The binder covers a surface made mostly of loops, edged by short stretches of helix and strand, on a glutaredoxin family protein from a Candidatus Saccharibacteria bacterium. Acidic side chains, small nonpolar groups and exposed backbone all lie within its reach. The binder is a 125-residue nanobody, and both chains are numbered sequentially. Every structure and binding outcome here comes from computation, not from experiment.

Target sequence: MTTLYSSPDCAYCHMVREYLKKKKVHFKEYDISDNPKAFNWVKENAPVIATPVVDIDGKIIVGFDRQKIDAALAR

Starting nanobody: QVQLVETGGGLVQTGGSLRLSCKASGRLLNVIVMGWFRQAPGKERDFVAKIIVGRGTTTYADSVKGRFTISRDNASNMVYLLMNNLKPEDTAVYYCAAFQLIKETPNGQQFTYYWGQGTQVTVSS

Predicted starting complex, target first:
């Protein structure tokens, strides 16, 4: 399961979204500015309250980091 | 720091209206979203409405669309929630919230959230 945590007007969130689409990854997306559960998840599981955050099968990636995304998608 | 103070709560009959106000003060630079959330007894805090500062784009929870209106006055840093056609299920503590960009990073953004103390809205049958 891959989840993208995003915010309004976030260019890097858009870049992550497009990268995951290019990789044909199915994912859910939550905007932390209007989803209290998603906001609390990021607060508790990421080192800072940030976007984008990508959770790929429990591997948490903060920011648009192609190398870390590729590593998490590969096994 | 951002301070938020809500006013305008109270007791109202079903079908009635209230307008909630939120005064934002402190260091307001880079507050990018303001919004309203609510928490009914024994329930989790739920999203009600938000407004993107600057553009003025609004988003509403489905349960309040067409009945509630969020607005913002840039000059006074006031955010309002006009609540029409109130129902008993709207009974909750309503919280004003501010979502502030703290820092741009090379590959993302970091934020903080501020909450007000809440104001009680009670809708009687």
């Amino acid at each position: 399961m891959t989840t993208l945590y995003s915010s309004p007007d976030c260019a890097y969130c858009h870049m992550v979204r497009e990268y995951l689409k290019k990789k044909k990854v199915h994912f859910k997306e939550y905007d932390i500015s209007d989803n209290p559960k998603a906001f609390n998840w990021v607060k508790e599981n990421a080192p800072v309250i940030a976007t984008p955050v990508v959770d790929i099968d429990g591997k948490i990636i903060v920011g648009f980091d192609r190398q870390k995304i590729d590593a998490a998608l590969a096994r | 720091q951002v301070q938020l103070v809500e006013t305008g709560g109270g007791l109202v009959q079903t079908g009635g209206s209230l307008r909630l106000s939120c005064k934002a003060s402190g260091r307001l630079l880079n507050v990018i979203v303001m919004g309203w959330f609510r928490q009914a007894p024994g329930k989790e805090r739920d999203f009600v409405a938000k407004i993107i500062v600057g553009r003025g784009t609004t988003t509403y929870a489905d349960s309040v669309k067409g009945r509630f209106t969020i607005s913002r006055d840039n000059a006074s840093n006031m955010v309002y929630l006009l609540m029409n056609n109130l129902k008993p299920e709207d009974t909750a503590v309503y919280y004003c919230a501010a979502f502030q960009l703290i820092k741009e990073t090379p590959n993302g953004q970091q934020f903080t959230y501020y909450w007000g103390q809440g104001t009680q809205v009670t809708v009687s049958s």

Each step edits the parent sequence, meaning the best design so far, and is compared with it.

## Step 1: R55N and I102L

The binder's R55, in CDR2, forms a salt bridge with target D9, while I102, in CDR3, has no lasting contact. What follows from making R55N and I102L together?

Result: Computed binding is about the same, and the parent stays. Neither new residue holds on to the target, and binder V33 loses its contact with target S33. The D9 salt bridge appears dispensable, although the edits are not tested separately.

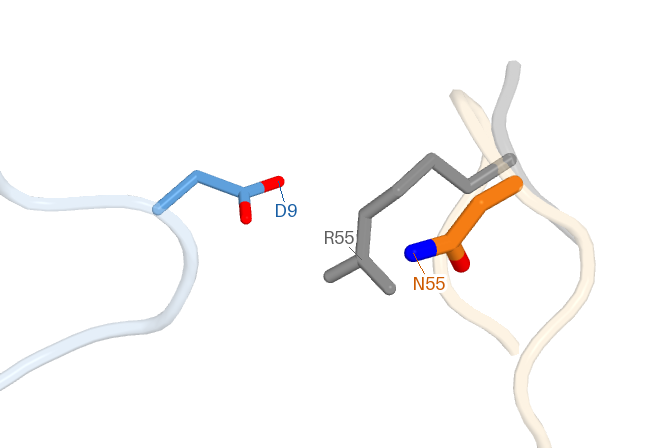
R55N beside target D9, with the old side chain in gray, the new one in orange and the target in blue. Here and below, any dashes link polar atoms that lie close in one sampled model; the text counts only contacts that most of the models share.

## Step 2: F99S

F99, in the binder's CDR3, rests against target S7, I32 and S33. How does F99S, which swaps the ring for a small hydroxyl, fare?

Result: The predicted effect is neutral, and the edit is not kept. Serine makes no persistent contact, which suggests that the ring contributes less than its packing implies.

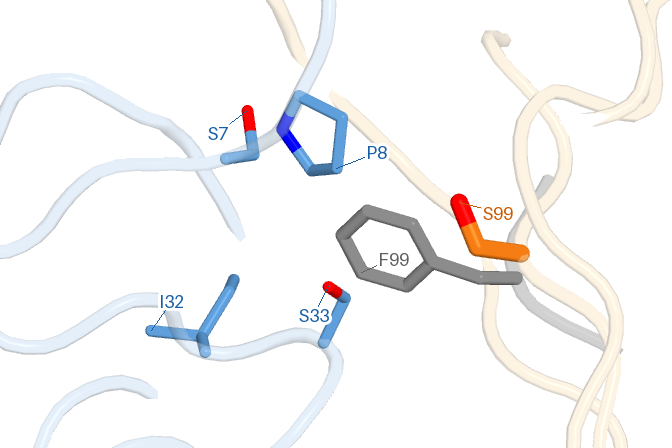
F99S with target S7, P8, I32 and S33.

## Step 3: N107F

The binder's N107, in CDR3, lies against target G63 and F64, and hydrogen-bonds to the F64 backbone through both its own backbone and its side chain. What does N107F do here?

Result: The edit is predicted to impair binding and is dropped. Phenylalanine keeps the backbone bond and the G63 contact, but loses the side-chain bond and the packing on F64. Binder V33 also slips off target P8 and S33. Exposed backbone probably suits an amide better than a ring that cannot bond to it.

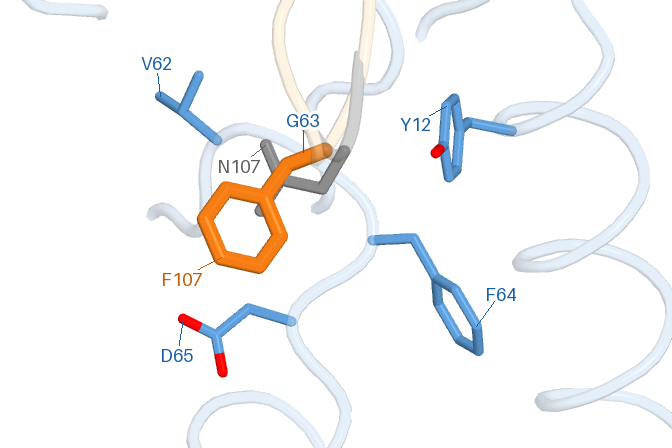
N107F near target G63, F64 and D65.

## Step 4: K50V

K50, in the binder's CDR2, forms salt bridges with target D31 and D34, packs against D34 and hydrogen-bonds to S33. What happens with K50V?

Result: Computed binding goes down sharply, so lysine stays. Valine retains only the packing against D34. Short and uncharged, it likely leaves the acidic side chains without a partner.

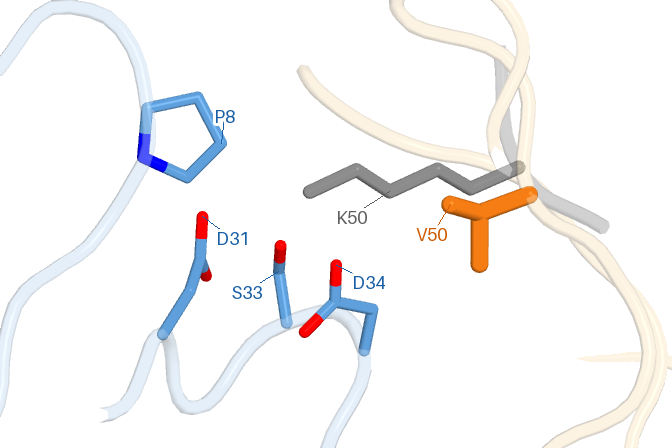
K50V with target D31, S33 and D34.

## Step 5: G108E

The binder's G108, in CDR3, only grazes target Y12, T51 and P52. How does the complex respond to G108E?

Result: The predicted effect is negative, and the edit is discarded. Glutamate brushes those residues, along with target V48, A50, V62 and G63, without settling, and binder N107 loses its side-chain bond to target F64. A charge is probably ill suited to this largely nonpolar patch.

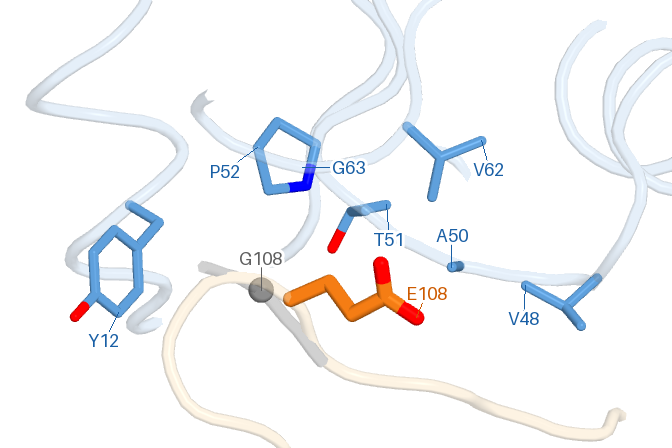
G108E among target V48, A50, T51, P52 and V62.

## Step 6: R55K

Binder R55 pairs with target D9. What comes of R55K, which carries the same charge on a different group?

Result: Predicted binding hardly moves, and arginine remains. Lysine keeps the salt bridge and packs against D9, while binder N107 gains a contact with target Y12. Together with step 1, this suggests a tolerant position.

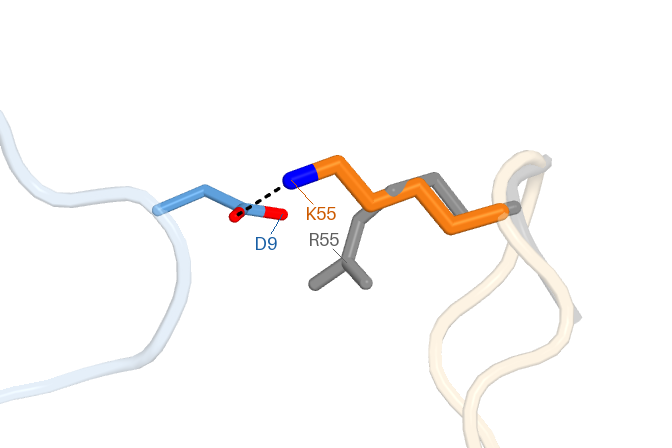
R55K beside target D9.

## Step 7: Q109P

Q109, in the binder's CDR3, makes a backbone-to-backbone hydrogen bond with target T51. What does the loop make of Q109P?

Result: Proline is predicted to destabilize the complex and is not retained. It keeps the T51 bond and touches target C10, while binder F99 gains contact with target F39 and binder Y113 bonds to the target's I32 backbone. However, binder P106 loses its bond to target Y12, and binder N107 loses both its G63 contact and its backbone-to-backbone bond with F64. The rigid ring may pull the preceding stretch out of register.

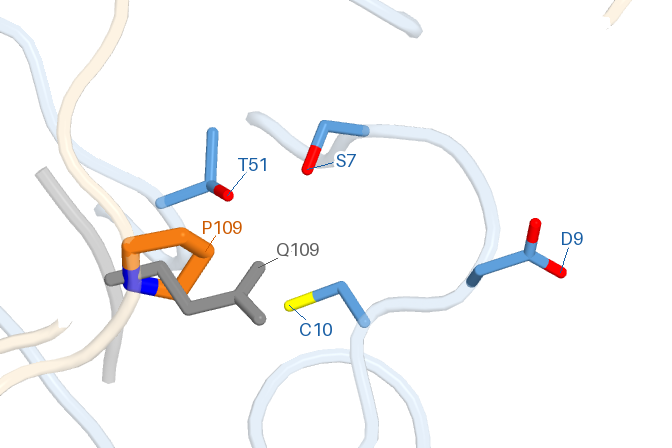
Q109P near target C10 and T51.

## Step 8: P106S

The binder's P106, in CDR3, hydrogen-bonds through its backbone to target Y12. Which way does P106S move things?

Result: Computed binding goes up, and P106S enters the parent sequence. Serine makes the same bond, so the contacts do not explain the gain. A less constrained backbone may let the loop settle more comfortably.

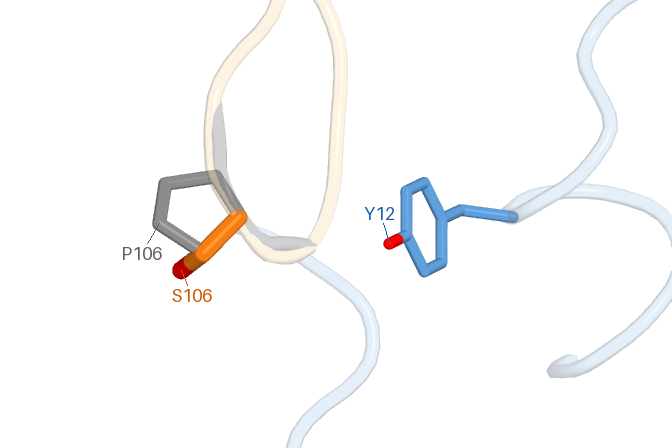
P106S beside target Y12.

## Step 9: G108T

Binder G108 makes only glancing contact with target Y12, T51 and P52. What about G108T, which adds a small, uncharged branch?

Result: No real change in binding is predicted, and glycine stays. Threonine packs against target V62, binder T105 gains a backbone bond to target Y12, and binder Q109 reaches target C10. The site seems to have room for a side chain, though these contacts bring no evident benefit.

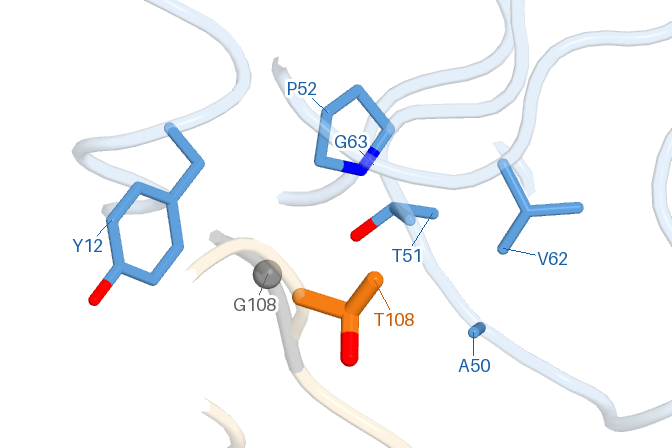
G108T near target Y12, T51, P52 and V62.

## Step 10: N107S

The side chain of binder N107 bonds to the target's F64 backbone. How does N107S, shorter but still polar, compare?

Result: The predicted effect is negative, so asparagine stays. Serine preserves the backbone-to-backbone bond and the packing on target G63 and F64, losing only the side-chain bond. This points to the reach of the amide as the useful feature.

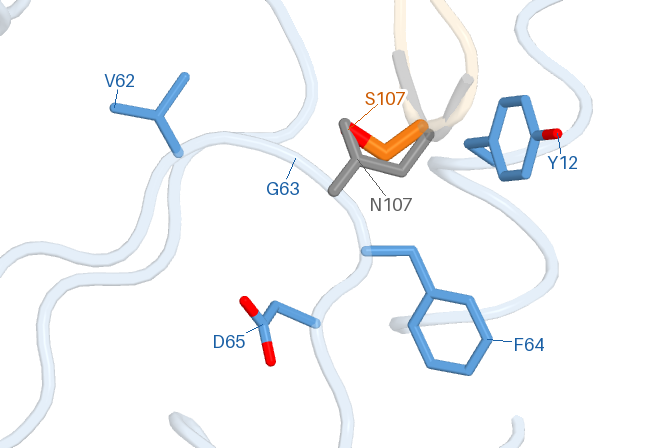
N107S with target G63 and F64.

## Step 11: Q109N

Binder Q109 holds target T51 through its backbone. What does Q109N, one carbon shorter, change?

Result: Computed binding stays level, and the parent is unchanged. Asparagine makes the same bond, as expected of an interaction that does not use the side chain.

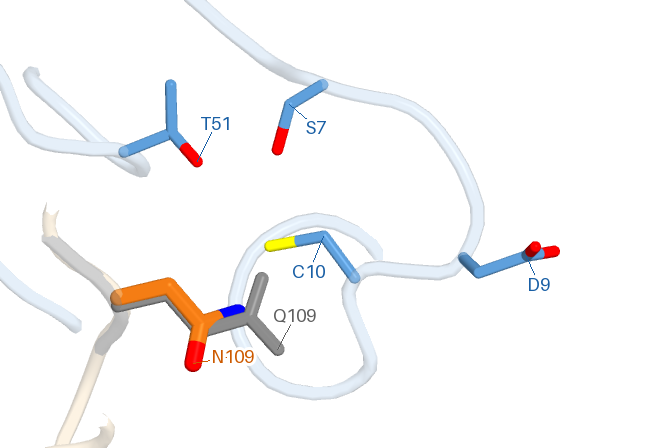
Q109N near target C10 and T51.

## Step 12: K50H

Binder K50 engages target D31, S33 and D34. How does the histidine of K50H do in its place?

Result: Histidine is predicted to impair binding and is set aside. It merely skims target P8, S33 and D34, with no salt bridge. Being shorter than lysine and mostly uncharged at neutral pH, it is probably a poor partner for the aspartates.

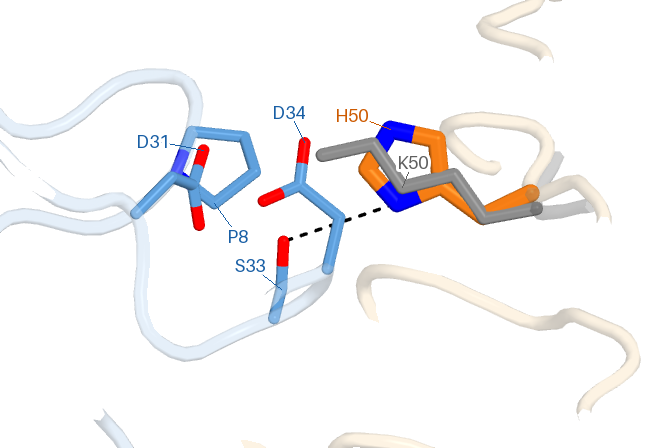
K50H with target P8, D31, S33 and D34.

## Step 13: F111N

F111, in the binder's CDR3, packs against target S7, A50 and T51 and pairs its backbone with that of I49. What is the effect of F111N?

Result: The prediction is essentially unchanged, and phenylalanine stays. Asparagine keeps the I49 bond and trades the packing for a hydrogen bond to T51. Binder Q109 picks up target S7 and C10, and binder Y113 bonds to the target's I32 backbone. These gains may offset the lost packing and the side-chain bond to target F64, which binder N107 also gives up.

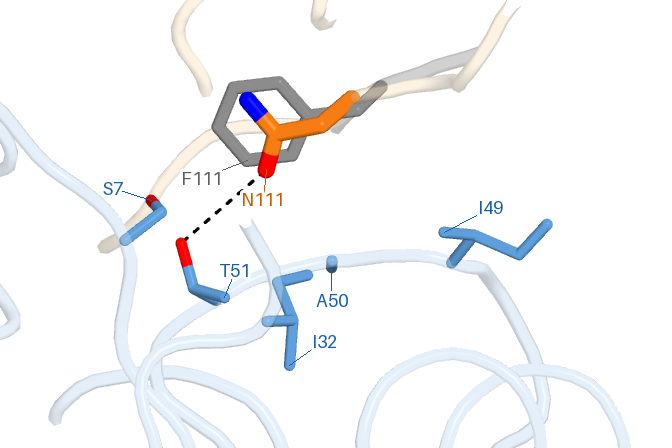
F111N with target S7, I49, A50 and T51.

## Step 14: K50Q

Binder K50 offers both a charge to target D31 and D34 and a hydrogen bond to S33. Where does K50Q, long and polar but neutral, land?

Result: Computed binding goes down, and the edit is rejected. Glutamine keeps only the S33 bond. Valine, histidine and glutamine all lose the salt bridges and all fare worse, so the positive charge is very likely what matters.

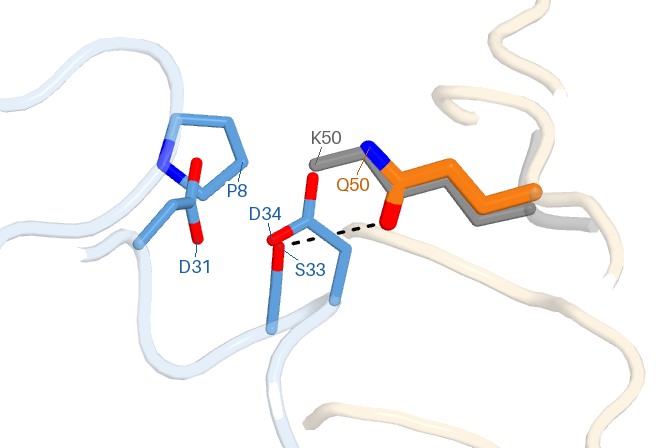
K50Q with target D31, S33 and D34.

## Step 15: N107K

Binder N107 sits on target G63 and F64, next to the acidic D65. What does N107K bring?

Result: The edit is predicted to destabilize the complex and goes no further. Lysine forms a salt bridge with D65 and keeps the backbone bond and G63 contact, but loses the side-chain bond and packing at F64. The new charge pair apparently cannot replace asparagine's fit.

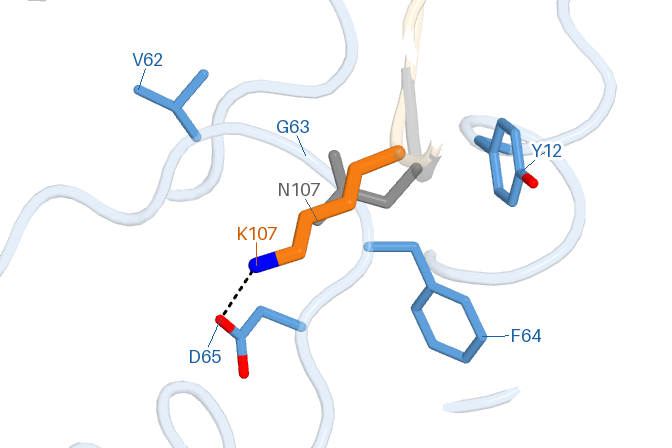
N107K near target G63, F64 and D65.

## Step 16: Y113M

Y113, in the binder's CDR3, packs against target S33 and F39 and hydrogen-bonds to the S33 backbone. How does Y113M turn out?

Result: The predicted effect is positive, and Y113M joins P106S in the parent sequence. Methionine keeps only the F39 contact. Its flexible, nonpolar chain may fit that ring better, but the contacts alone do not account for the improvement.

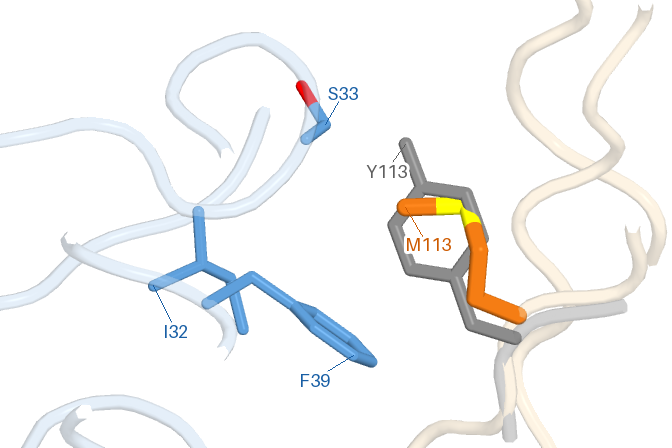
Y113M with target I32, S33 and F39.

## Step 17: G108Y and Q109L

Binder G108 lightly touches target Y12, T51 and P52, and its neighbor Q109 bonds to the T51 backbone. What happens when G108Y and Q109L arrive together?

Result: The pair is predicted to improve binding, and both edits are carried forward. Y108 lies across target V48, A50, V62 and G63, while L109 packs against target C10 and Y12 and keeps the T51 bond. Binder E104 now packs against and bonds to Y12, and the backbone of binder T105 bonds to it too. Covering more nonpolar surface is the likely reason, though neither edit can be credited alone.

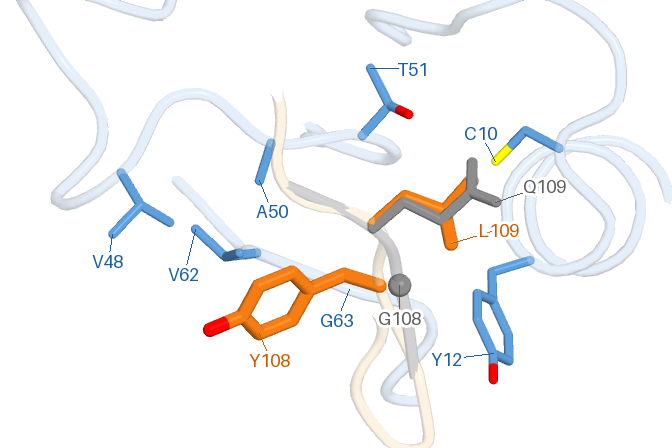
G108Y and Q109L with target C10, Y12, V48, A50, T51, V62 and G63.

## Step 18: Y108F

Binder Y108 covers target V48, A50, V62 and G63. What does removing its hydroxyl with Y108F do?

Result: Computed binding holds steady, and tyrosine stays. Phenylalanine covers the same residues, suggesting that the ring makes the contact and the hydroxyl adds little.

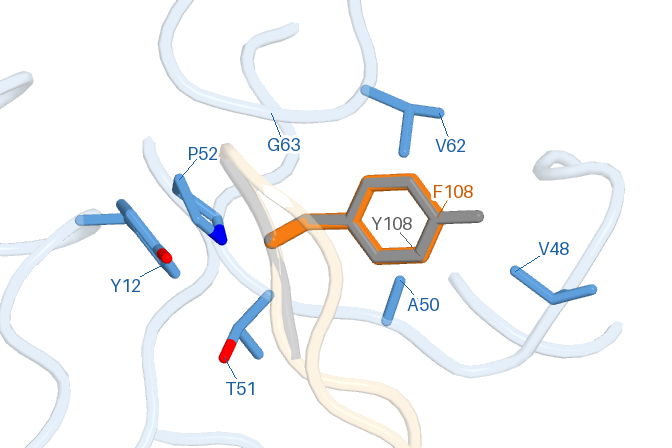
Y108F over target V48, A50, V62 and G63.

## Step 19: F99Y and Y108R

Binder F99 rests on target S7, I32 and S33, and binder Y108 on target V48, A50, V62 and G63. What comes of combining F99Y with Y108R?

Result: Together they are predicted to impair binding, and neither is kept. Y99 bonds to the target's I32 backbone and packs against I32, S33 and F39, while binder V33 contacts target P8 and S33. R108 only grazes the patch that tyrosine covered, and binder S106 loses its bond to target Y12. As with glutamate, a charge at 108 is a plausible cause, but this step cannot separate the edits.

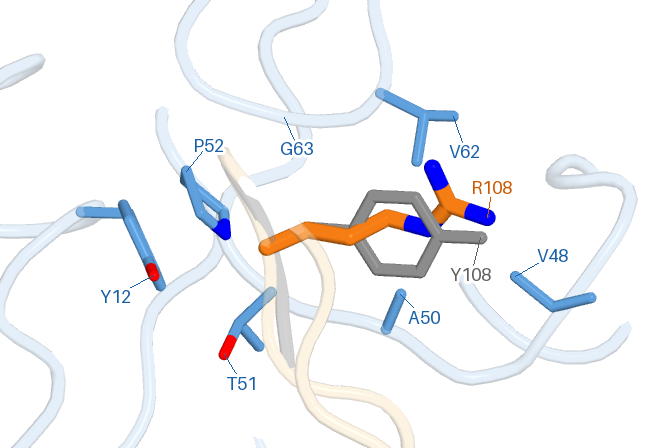
Y108R near target Y12, V48, A50, V62 and G63.

## What this target wants

The best design is the one from step 17, carrying P106S, G108Y, Q109L and Y113M. Its predicted binding is far better than the starting nanobody's, and its interface is modelled with confidence.

Final nanobody: QVQLVETGGGLVQTGGSLRLSCKASGRLLNVIVMGWFRQAPGKERDFVAKIIVGRGTTTYADSVKGRFTISRDNASNMVYLLMNNLKPEDTAVYYCAAFQLIKETSNYLQFTMYWGQGTQVTVSS

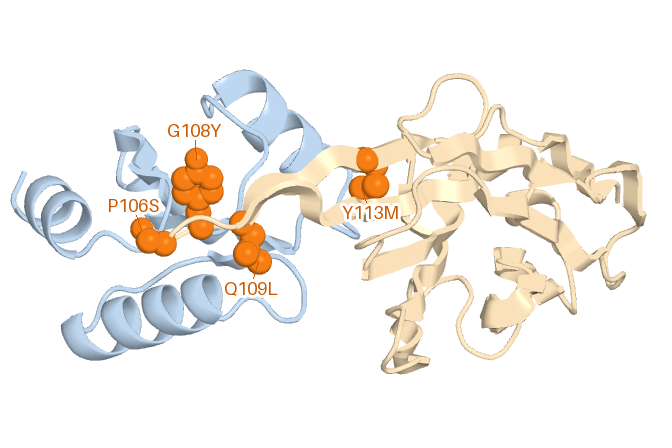
The final complex, with the target in pale blue, the binder in pale orange and the side chains that differ from the start as orange spheres.

The predictions favor lysine at binder position 50, where it meets target D31 and D34, and asparagine at 107, where its amide reaches the target's F64 backbone. Every replacement tried at either position lowers computed binding.

Around these anchors, they favor a CDR3 that pairs its backbone with target I49, T51 and F64 and covers the nonpolar surface nearby. An aromatic ring at binder position 108, over target V48, A50 and V62, does well in combination with leucine at 109, against target C10 and Y12. Serine is preferred to proline at 106, and methionine to tyrosine at 113, beside target F39. Binder positions 55, 99 and 111 appear more forgiving, despite their contacts.

The predictions argue against removing the charge at binder position 50, replacing the amide at 107, putting proline at 109 and, probably, placing a charge of either sign at 108.